The target is a bacterial NERD domain-containing protein.

Target sequence: MESISGENGNLRGYIFELFVSSQICNFYGYGNVRINKEYKINGKHAEADVVLETNDDIYIVECKNVKTLPSMEVSLWMKTRVPIINSYYKSNNPDNKNIHHRLWVTGNIYPKDINRLDKFKCNNKKIDVDYLFGQSLDDFFYQKKQVFNLYRKVISPDYKKGQIPDFDL

Starting minibinder: MSLSKKAKRRKLQKKVNAPVIRKLKRIKSKIENAIQDFKDQLQFLLDNGLEENDKGWTPDEFRSWIAYLEQRAAGLQDIIDALEAE

In silico complex, binder last:
Amino acid sequence: MESISGENGNLRGYIFELFVSSQICNFYGYGNVRINKEYKINGKHAEADVVLETNDDIYIVECKNVKTLPSMEVSLWMKTRVPIINSYYKSNNPDNKNIHHRLWVTGNIYPKDINRLDKFKCNNKKIDVDYLFGQSLDDFFYQKKQVFNLYRKVISPDYKKGQIPDFDL
Amino acid sequence: MSLSKKAKRRKLQKKVNAPVIRKLKRIKSKIENAIQDFKDQLQFLLDNGLEENDKGWTPDEFRSWIAYLEQRAAGLQDIIDALEAE
């Protein structure tokens, strides 16, 4: 049985990416904002949900609108996407901008995965990685809380039970 | 912050928001199309005295989904309005 909630989850996830893309300059300064940037280097592929490039900095943000982030998604970001994107900028950063990797999760991260993320950050101090989830992410969005609350009305899990309508988005 | 610097920041924020607003409007339009489709299917059941469609959906199920989708479309409009005011 195919999960109909997966299609509704894709829409809510995309809307959260749109929130981040509309507001990220208010957190880090104005620059060029891209959604779903694809990276290719040495035959490897990665996507980043939102990328902000300012004069001195590049912020690569993975946006997850989920109740609890699956451990596989932490592994994918930490072990695959970050290394590929970081490798890309080693060869494609002529202005020598600072590279910042961010994982933003509206819901929870399992305690064991928090330990994995903290260890990855500690063991790779030359790579600026960080994460925010749940209340810490809400606190980070505080100055845009009213706008984020509008998005939450649309991105929150649907309490309507039953089959979600099949429509092309 | 000077009035000139505040005006420059608003102009830059409008440039950031423009593609987001367009994408939100497209999503809202797709939801509105689904609402109209469900209204048409509901009306077909009512016009023909049918208790359900070929997938087992009743008139009440169509009404429930229409209300849900209308709430989501209204929420998207609230976001669009807020971004346009920035």

Every structure and binding outcome here was computed, and none was measured.

Round 1 tried A34R, giving a binder predicted to be comparable to the running best, then still the starting design. A34, in the binder's first helix, had rested against target F167, whereas arginine only grazed it. The long charged side chain seemed tolerated without finding a partner, and it was not kept.

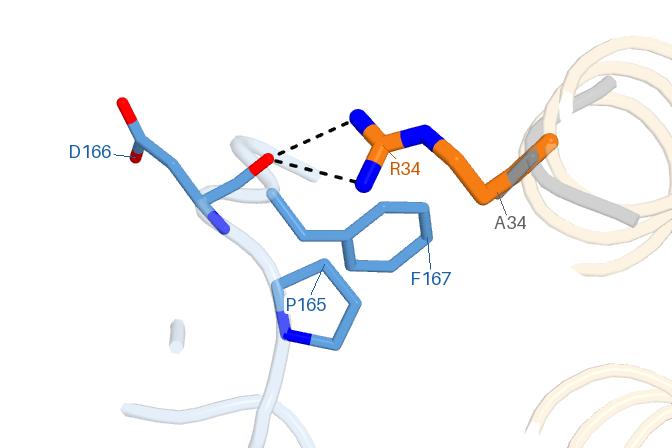
A34R near target P165, D166 and F167, with the old side chain in gray, the new one in orange and target residues in blue. Throughout, dashed lines are the polar contacts of just the one model drawn; some don't hold up in repeat predictions, and the text doesn't count them.

Round 2 tried L24M/A34L, and the predicted effect on binding was severely detrimental. These first-helix positions had touched target L18 and F167, respectively. No reliable bound arrangement emerged, so contacts could not explain the loss or assign it to either edit.

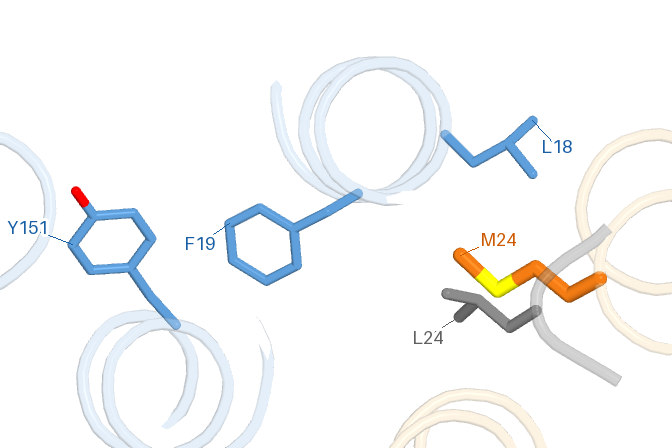
L24M beside target L18, F19 and Y151.

In round 3, modelling suggested that W65Y left recognition of the target about unchanged. The second-helix tryptophan had lain across target K160, Q163, I164 and P165, while tyrosine met P165 and F167. Either aromatic ring could apparently cover part of this loop, and tryptophan stayed.

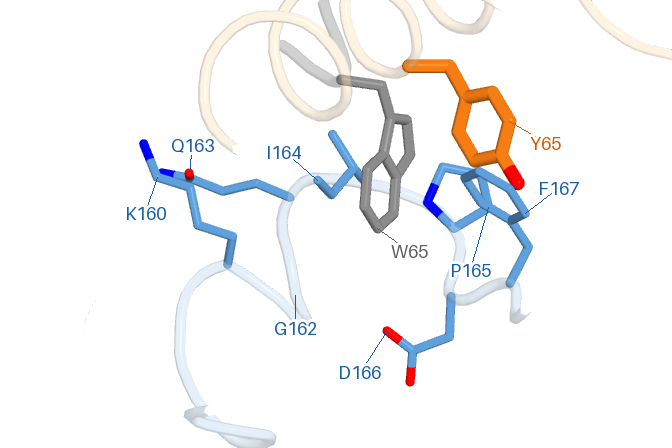
W65Y with target K160 and the stretch from G162 to F167.

Round 4 tried G75N, and computed target engagement improved. The second-helix glycine had hardly reached target V154, but asparagine nestled against both K153 and V154. Binder R72 also gained contact with V154, including a hydrogen bond to its backbone. Adding a side chain probably filled unused space and may have steadied the helix, since glycine is a poor helix former. This became the running best.

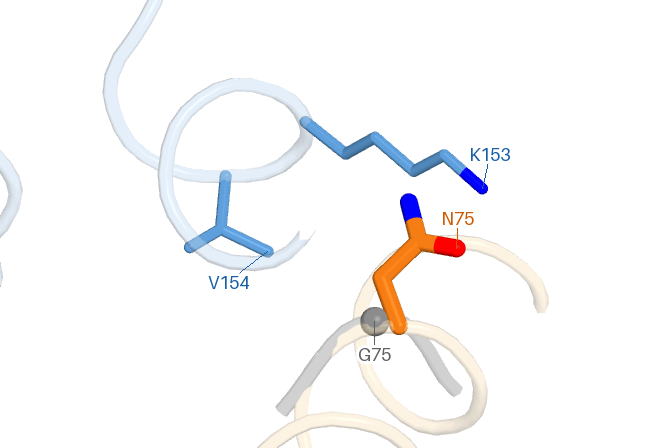
G75N beside target K153 and V154.

In round 5, the binder with I27M/Y68F was a much weaker predicted hit than the running best. First-helix I27 had touched target L11, Y14 and I15, and methionine missed I15. In the second helix, phenylalanine lacked the hydroxyl of Y68 and met target Y159, giving up the hydrogen bond to D158 and contact with D158 and K160. Either change could have contributed.

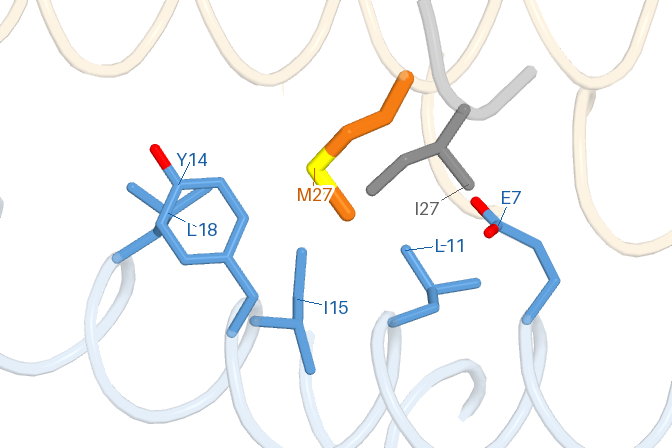
I27M among target E7, L11, Y14, I15 and L18.

Round 6 tried L24V/L69V, whose computed effect on binding was strongly unfavorable. V24 only brushed target L18, and second-helix V69 lost the leucine's contacts with target F167 and L169. Valine is also greasy but is a carbon shorter, so lost reach was a plausible cause, though the edits were not separated.

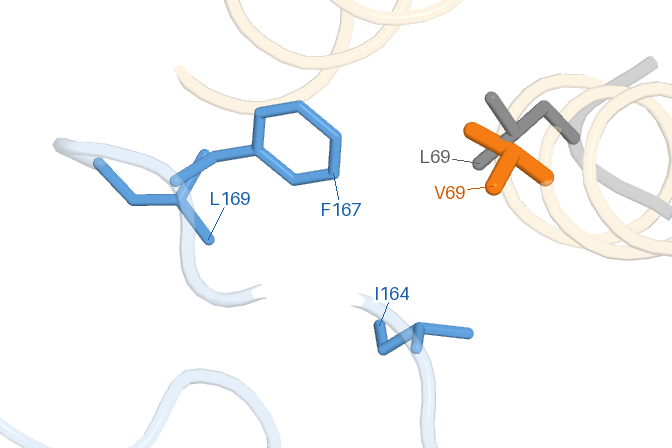
L69V near target I164, F167 and L169.

For round 7, the model suggested that A34S made little difference to recognition. By then A34 had no consistent target contact, and serine made none either. Together with the arginine result, this suggested a fairly tolerant position. Alanine stayed.

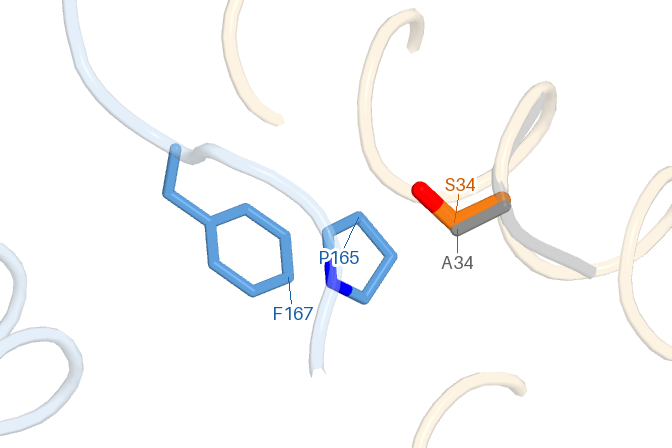
A34S near target P165 and F167.

Round 8 tried I27P, which reduced predicted engagement. Isoleucine's contacts with target L11, Y14 and I15 dwindled to a glancing touch on L11. Proline offers less reach and cannot donate a helical backbone hydrogen bond, so both packing and helix shape may have suffered.

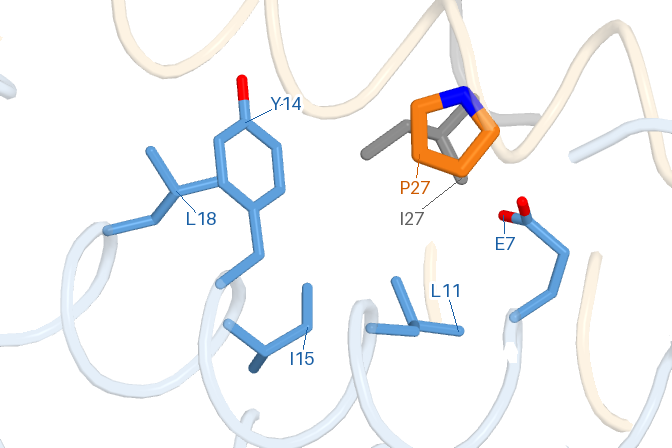
I27P with target E7, L11, Y14, I15 and L18.

In round 9, the E86D binder was predicted to bind more weakly than the running best. At the binder's C terminus, glutamate had hydrogen-bonded to target Q23 and formed a salt bridge with target K144. Aspartate held neither, and binder Y68 also lost target D158. With the charge unchanged, the shorter side chain was the likely problem.

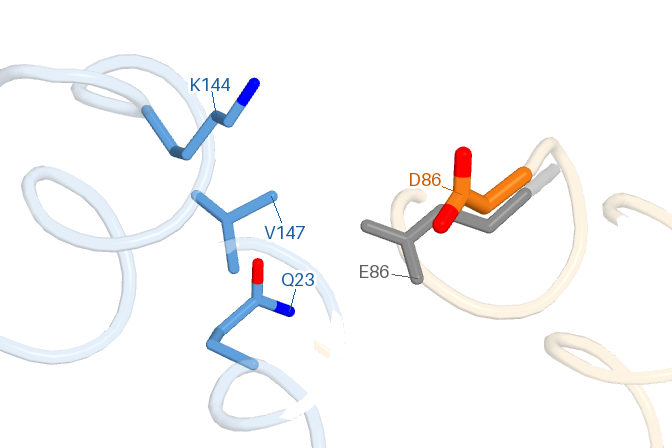
E86D near target Q23, K144 and V147.

Round 10 tried I27T, and the modelled effect on binding was detrimental. Threonine only skimmed target L11 and Y14 and lost I15, while binder R72 let go of target V154. Threonine branches like isoleucine but is smaller and polar, which probably suited this hydrophobic patch poorly.

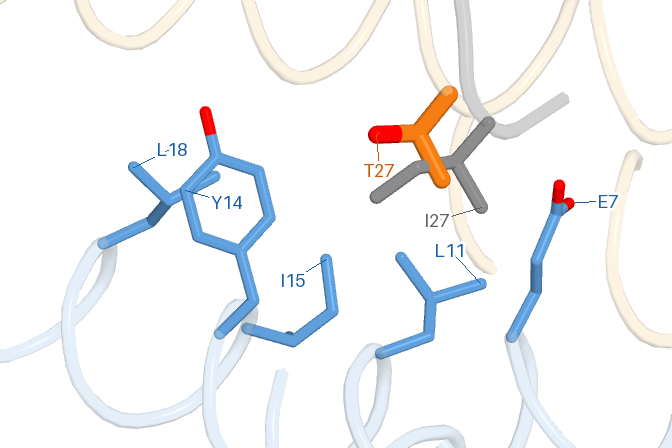
I27T facing target E7, L11, Y14, I15 and L18.

In round 11, the calculations suggested that R9L/V20T hindered recognition. Both positions lay in the first helix. L9 lost arginine's contact with target Y30, while T20 kept valine's contacts with target L18 and S22 and added a hydrogen bond to S21. That bond did not rescue the pair, perhaps because a buried hydroxyl must first shed water, though losing Y30 could equally have been responsible.

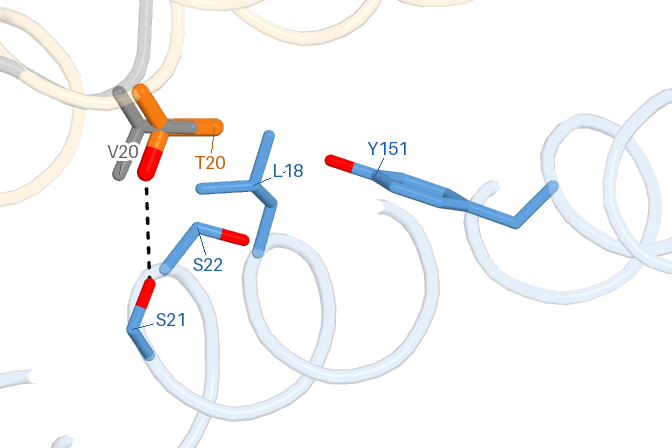
V20T beside target L18, S21, S22 and Y151.

Round 12 tried V20A/I27V, and computed engagement fell sharply. Alanine made only faint contact with target L18, S21 and S22. V27 kept target Y14 and picked up L169, but lost L11 and I15. Trimming both side chains probably left the first helix loosely seated, although their separate costs were unknown.

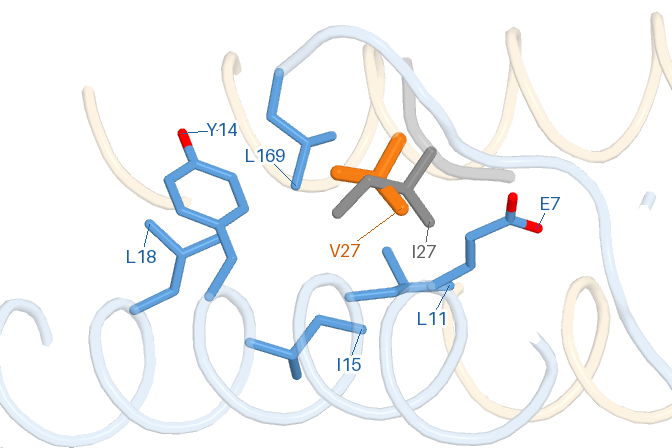
I27V with target E7, L11, Y14, I15, L18 and L169.

In round 13, the binder with V16I/D78E was a stronger predicted hit than the running best. First-helix V16 had touched target S22 and V33, and isoleucine kept only V33. In the second helix, D78 had just grazed target L150, whereas the longer glutamate lay against target K153 and formed a salt bridge with it. Nearby, binder L76 traded target V154 for I15. The salt bridge was an appealing explanation, but neither edit was tested alone. Both joined G75N in the running best.

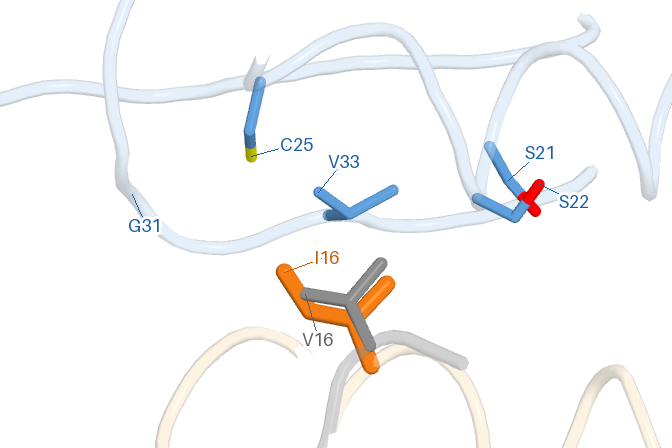
V16I near target S21, S22, C25, G31 and V33.

Round 14 tried K55E, with an unfavorable predicted effect on binding. K55, in the loop between the binder's helices, had formed a salt bridge with target D166. Glutamate made no lasting contact, the binder shifted, and its W57 came off target P165. Putting a negative charge near an aspartate likely turned attraction into repulsion.

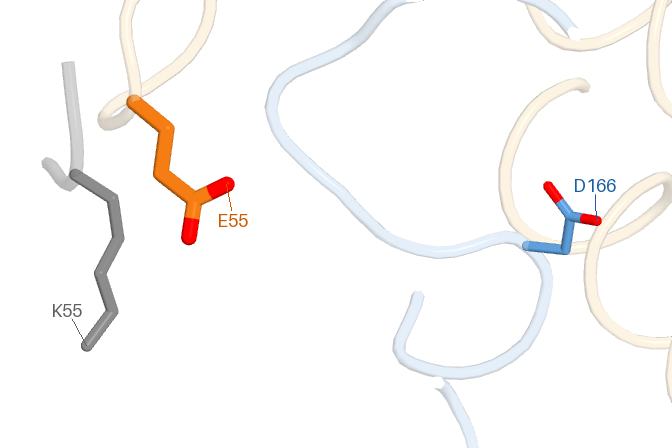
K55E near target D166.

For round 15, modelling indicated that R9K/R72V impaired recognition. K9 kept the contact with target Y30. Second-helix R72 had lain against target R12, despite their like charges, and hydrogen-bonded to the backbone of target P157. Valine merely brushed target V154, and the binder shifted. The contacts pointed toward position 72, without isolating it.

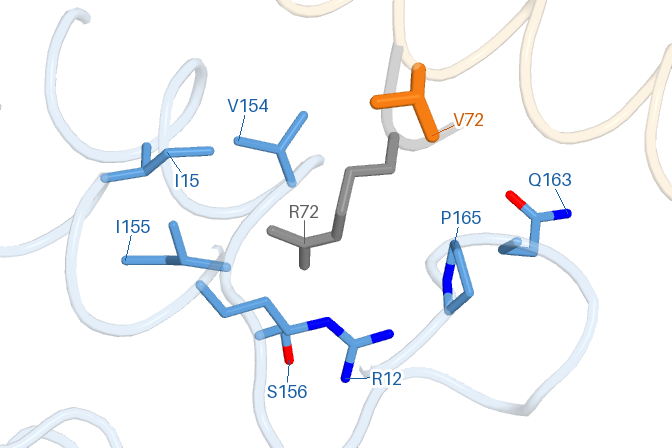
R72V with target R12, I15, V154, I155, S156, Q163 and P165.

Round 16 tried W57Y/E78D, and modelled engagement dropped. Tyrosine in the binder's loop still touched target P165, as tryptophan had. Returning to aspartate at 78 removed the salt bridge with target K153 and left only a light touch on L150. This fit the idea that glutamate's length mattered, though the smaller ring at 57 may also have cost something.

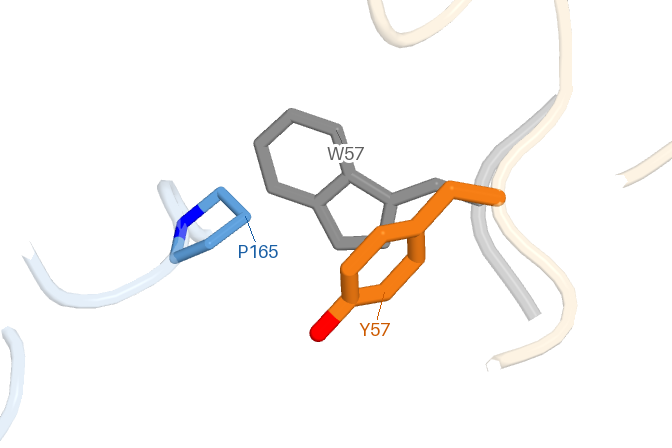
W57Y beside target P165, with the old binder overlaid on the new pose.

In round 17, the Q13F binder was predicted to be far weaker than the running best. First-helix Q13 had hydrogen-bonded to the backbone of target S22 and leaned on Y30. Phenylalanine did neither and scarcely reached target N26. Its ring cannot donate that bond, so the site appeared to need polar chemistry more than hydrophobic bulk.

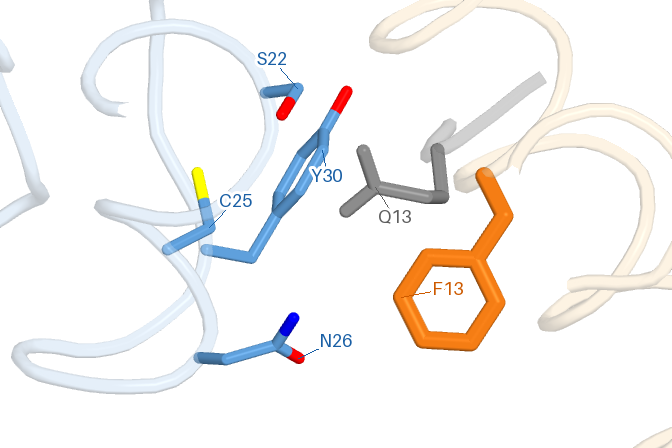
Q13F among target S22, C25, N26 and Y30.

Round 18 tried Y68I, and the computed effect on binding was detrimental. Tyrosine had rested against target P157 and K160, while isoleucine touched I164 instead, and binder W57 lost target P165. Tyrosine's earlier hydrogen bond to target D158 was already gone, so the loss more likely reflected its long, flat shape.

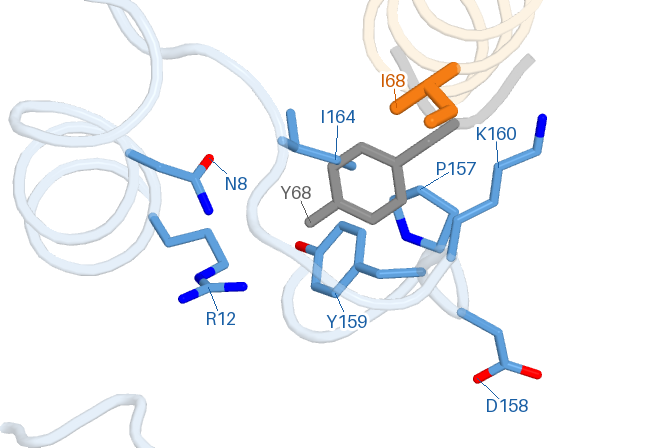
Y68I with target N8, R12, P157, D158, Y159, K160 and I164.

The best design overall was the round 13 binder, carrying V16I/G75N/D78E. It had a confidently modelled interface and was predicted to bind far better than the start.

Final sequence: MSLSKKAKRRKLQKKINAPVIRKLKRIKSKIENAIQDFKDQLQFLLDNGLEENDKGWTPDEFRSWIAYLEQRAANLQEIIDALEAE

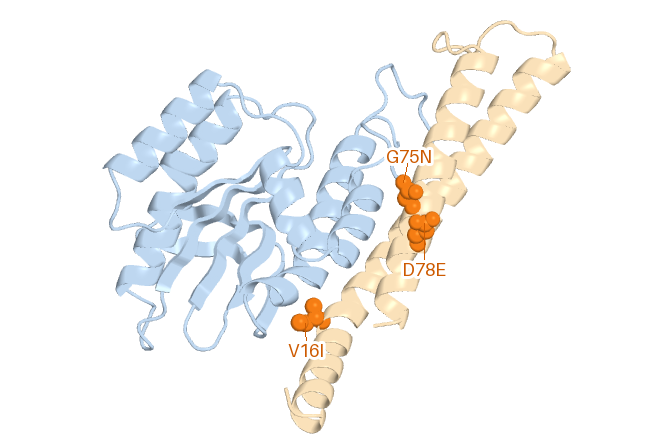
The whole final complex, with the target in pale blue, the binder in pale orange and side chains that differ from the start as orange spheres.

Along the binder's first helix, the predictions favored hydrophobic side chains that reached the target fully: isoleucine at 27 against target L11, Y14 and I15 and, on evidence from paired edits only, V20 and L24 against target L18. Binder Q13 supplied a hydrogen bond to the backbone of target S22.

On the second helix and connecting loop, they favored asparagine over glycine at 75, tyrosine at 68 against target P157 and K160, and a positive charge at 55 facing target D166. Paired edits also supported R72 reaching the backbone of target P157 and E78 reaching target K153. Glutamate beat aspartate at 86, although its contacts did not persist in the final model. Position 65 accepted either tryptophan or tyrosine, and 34 tolerated arginine or serine.

The changes the predictions argued against were shortening side chains that already reached the target, placing proline or threonine at 27, swapping Q13 for an aromatic ring, and pointing an acid at target D166.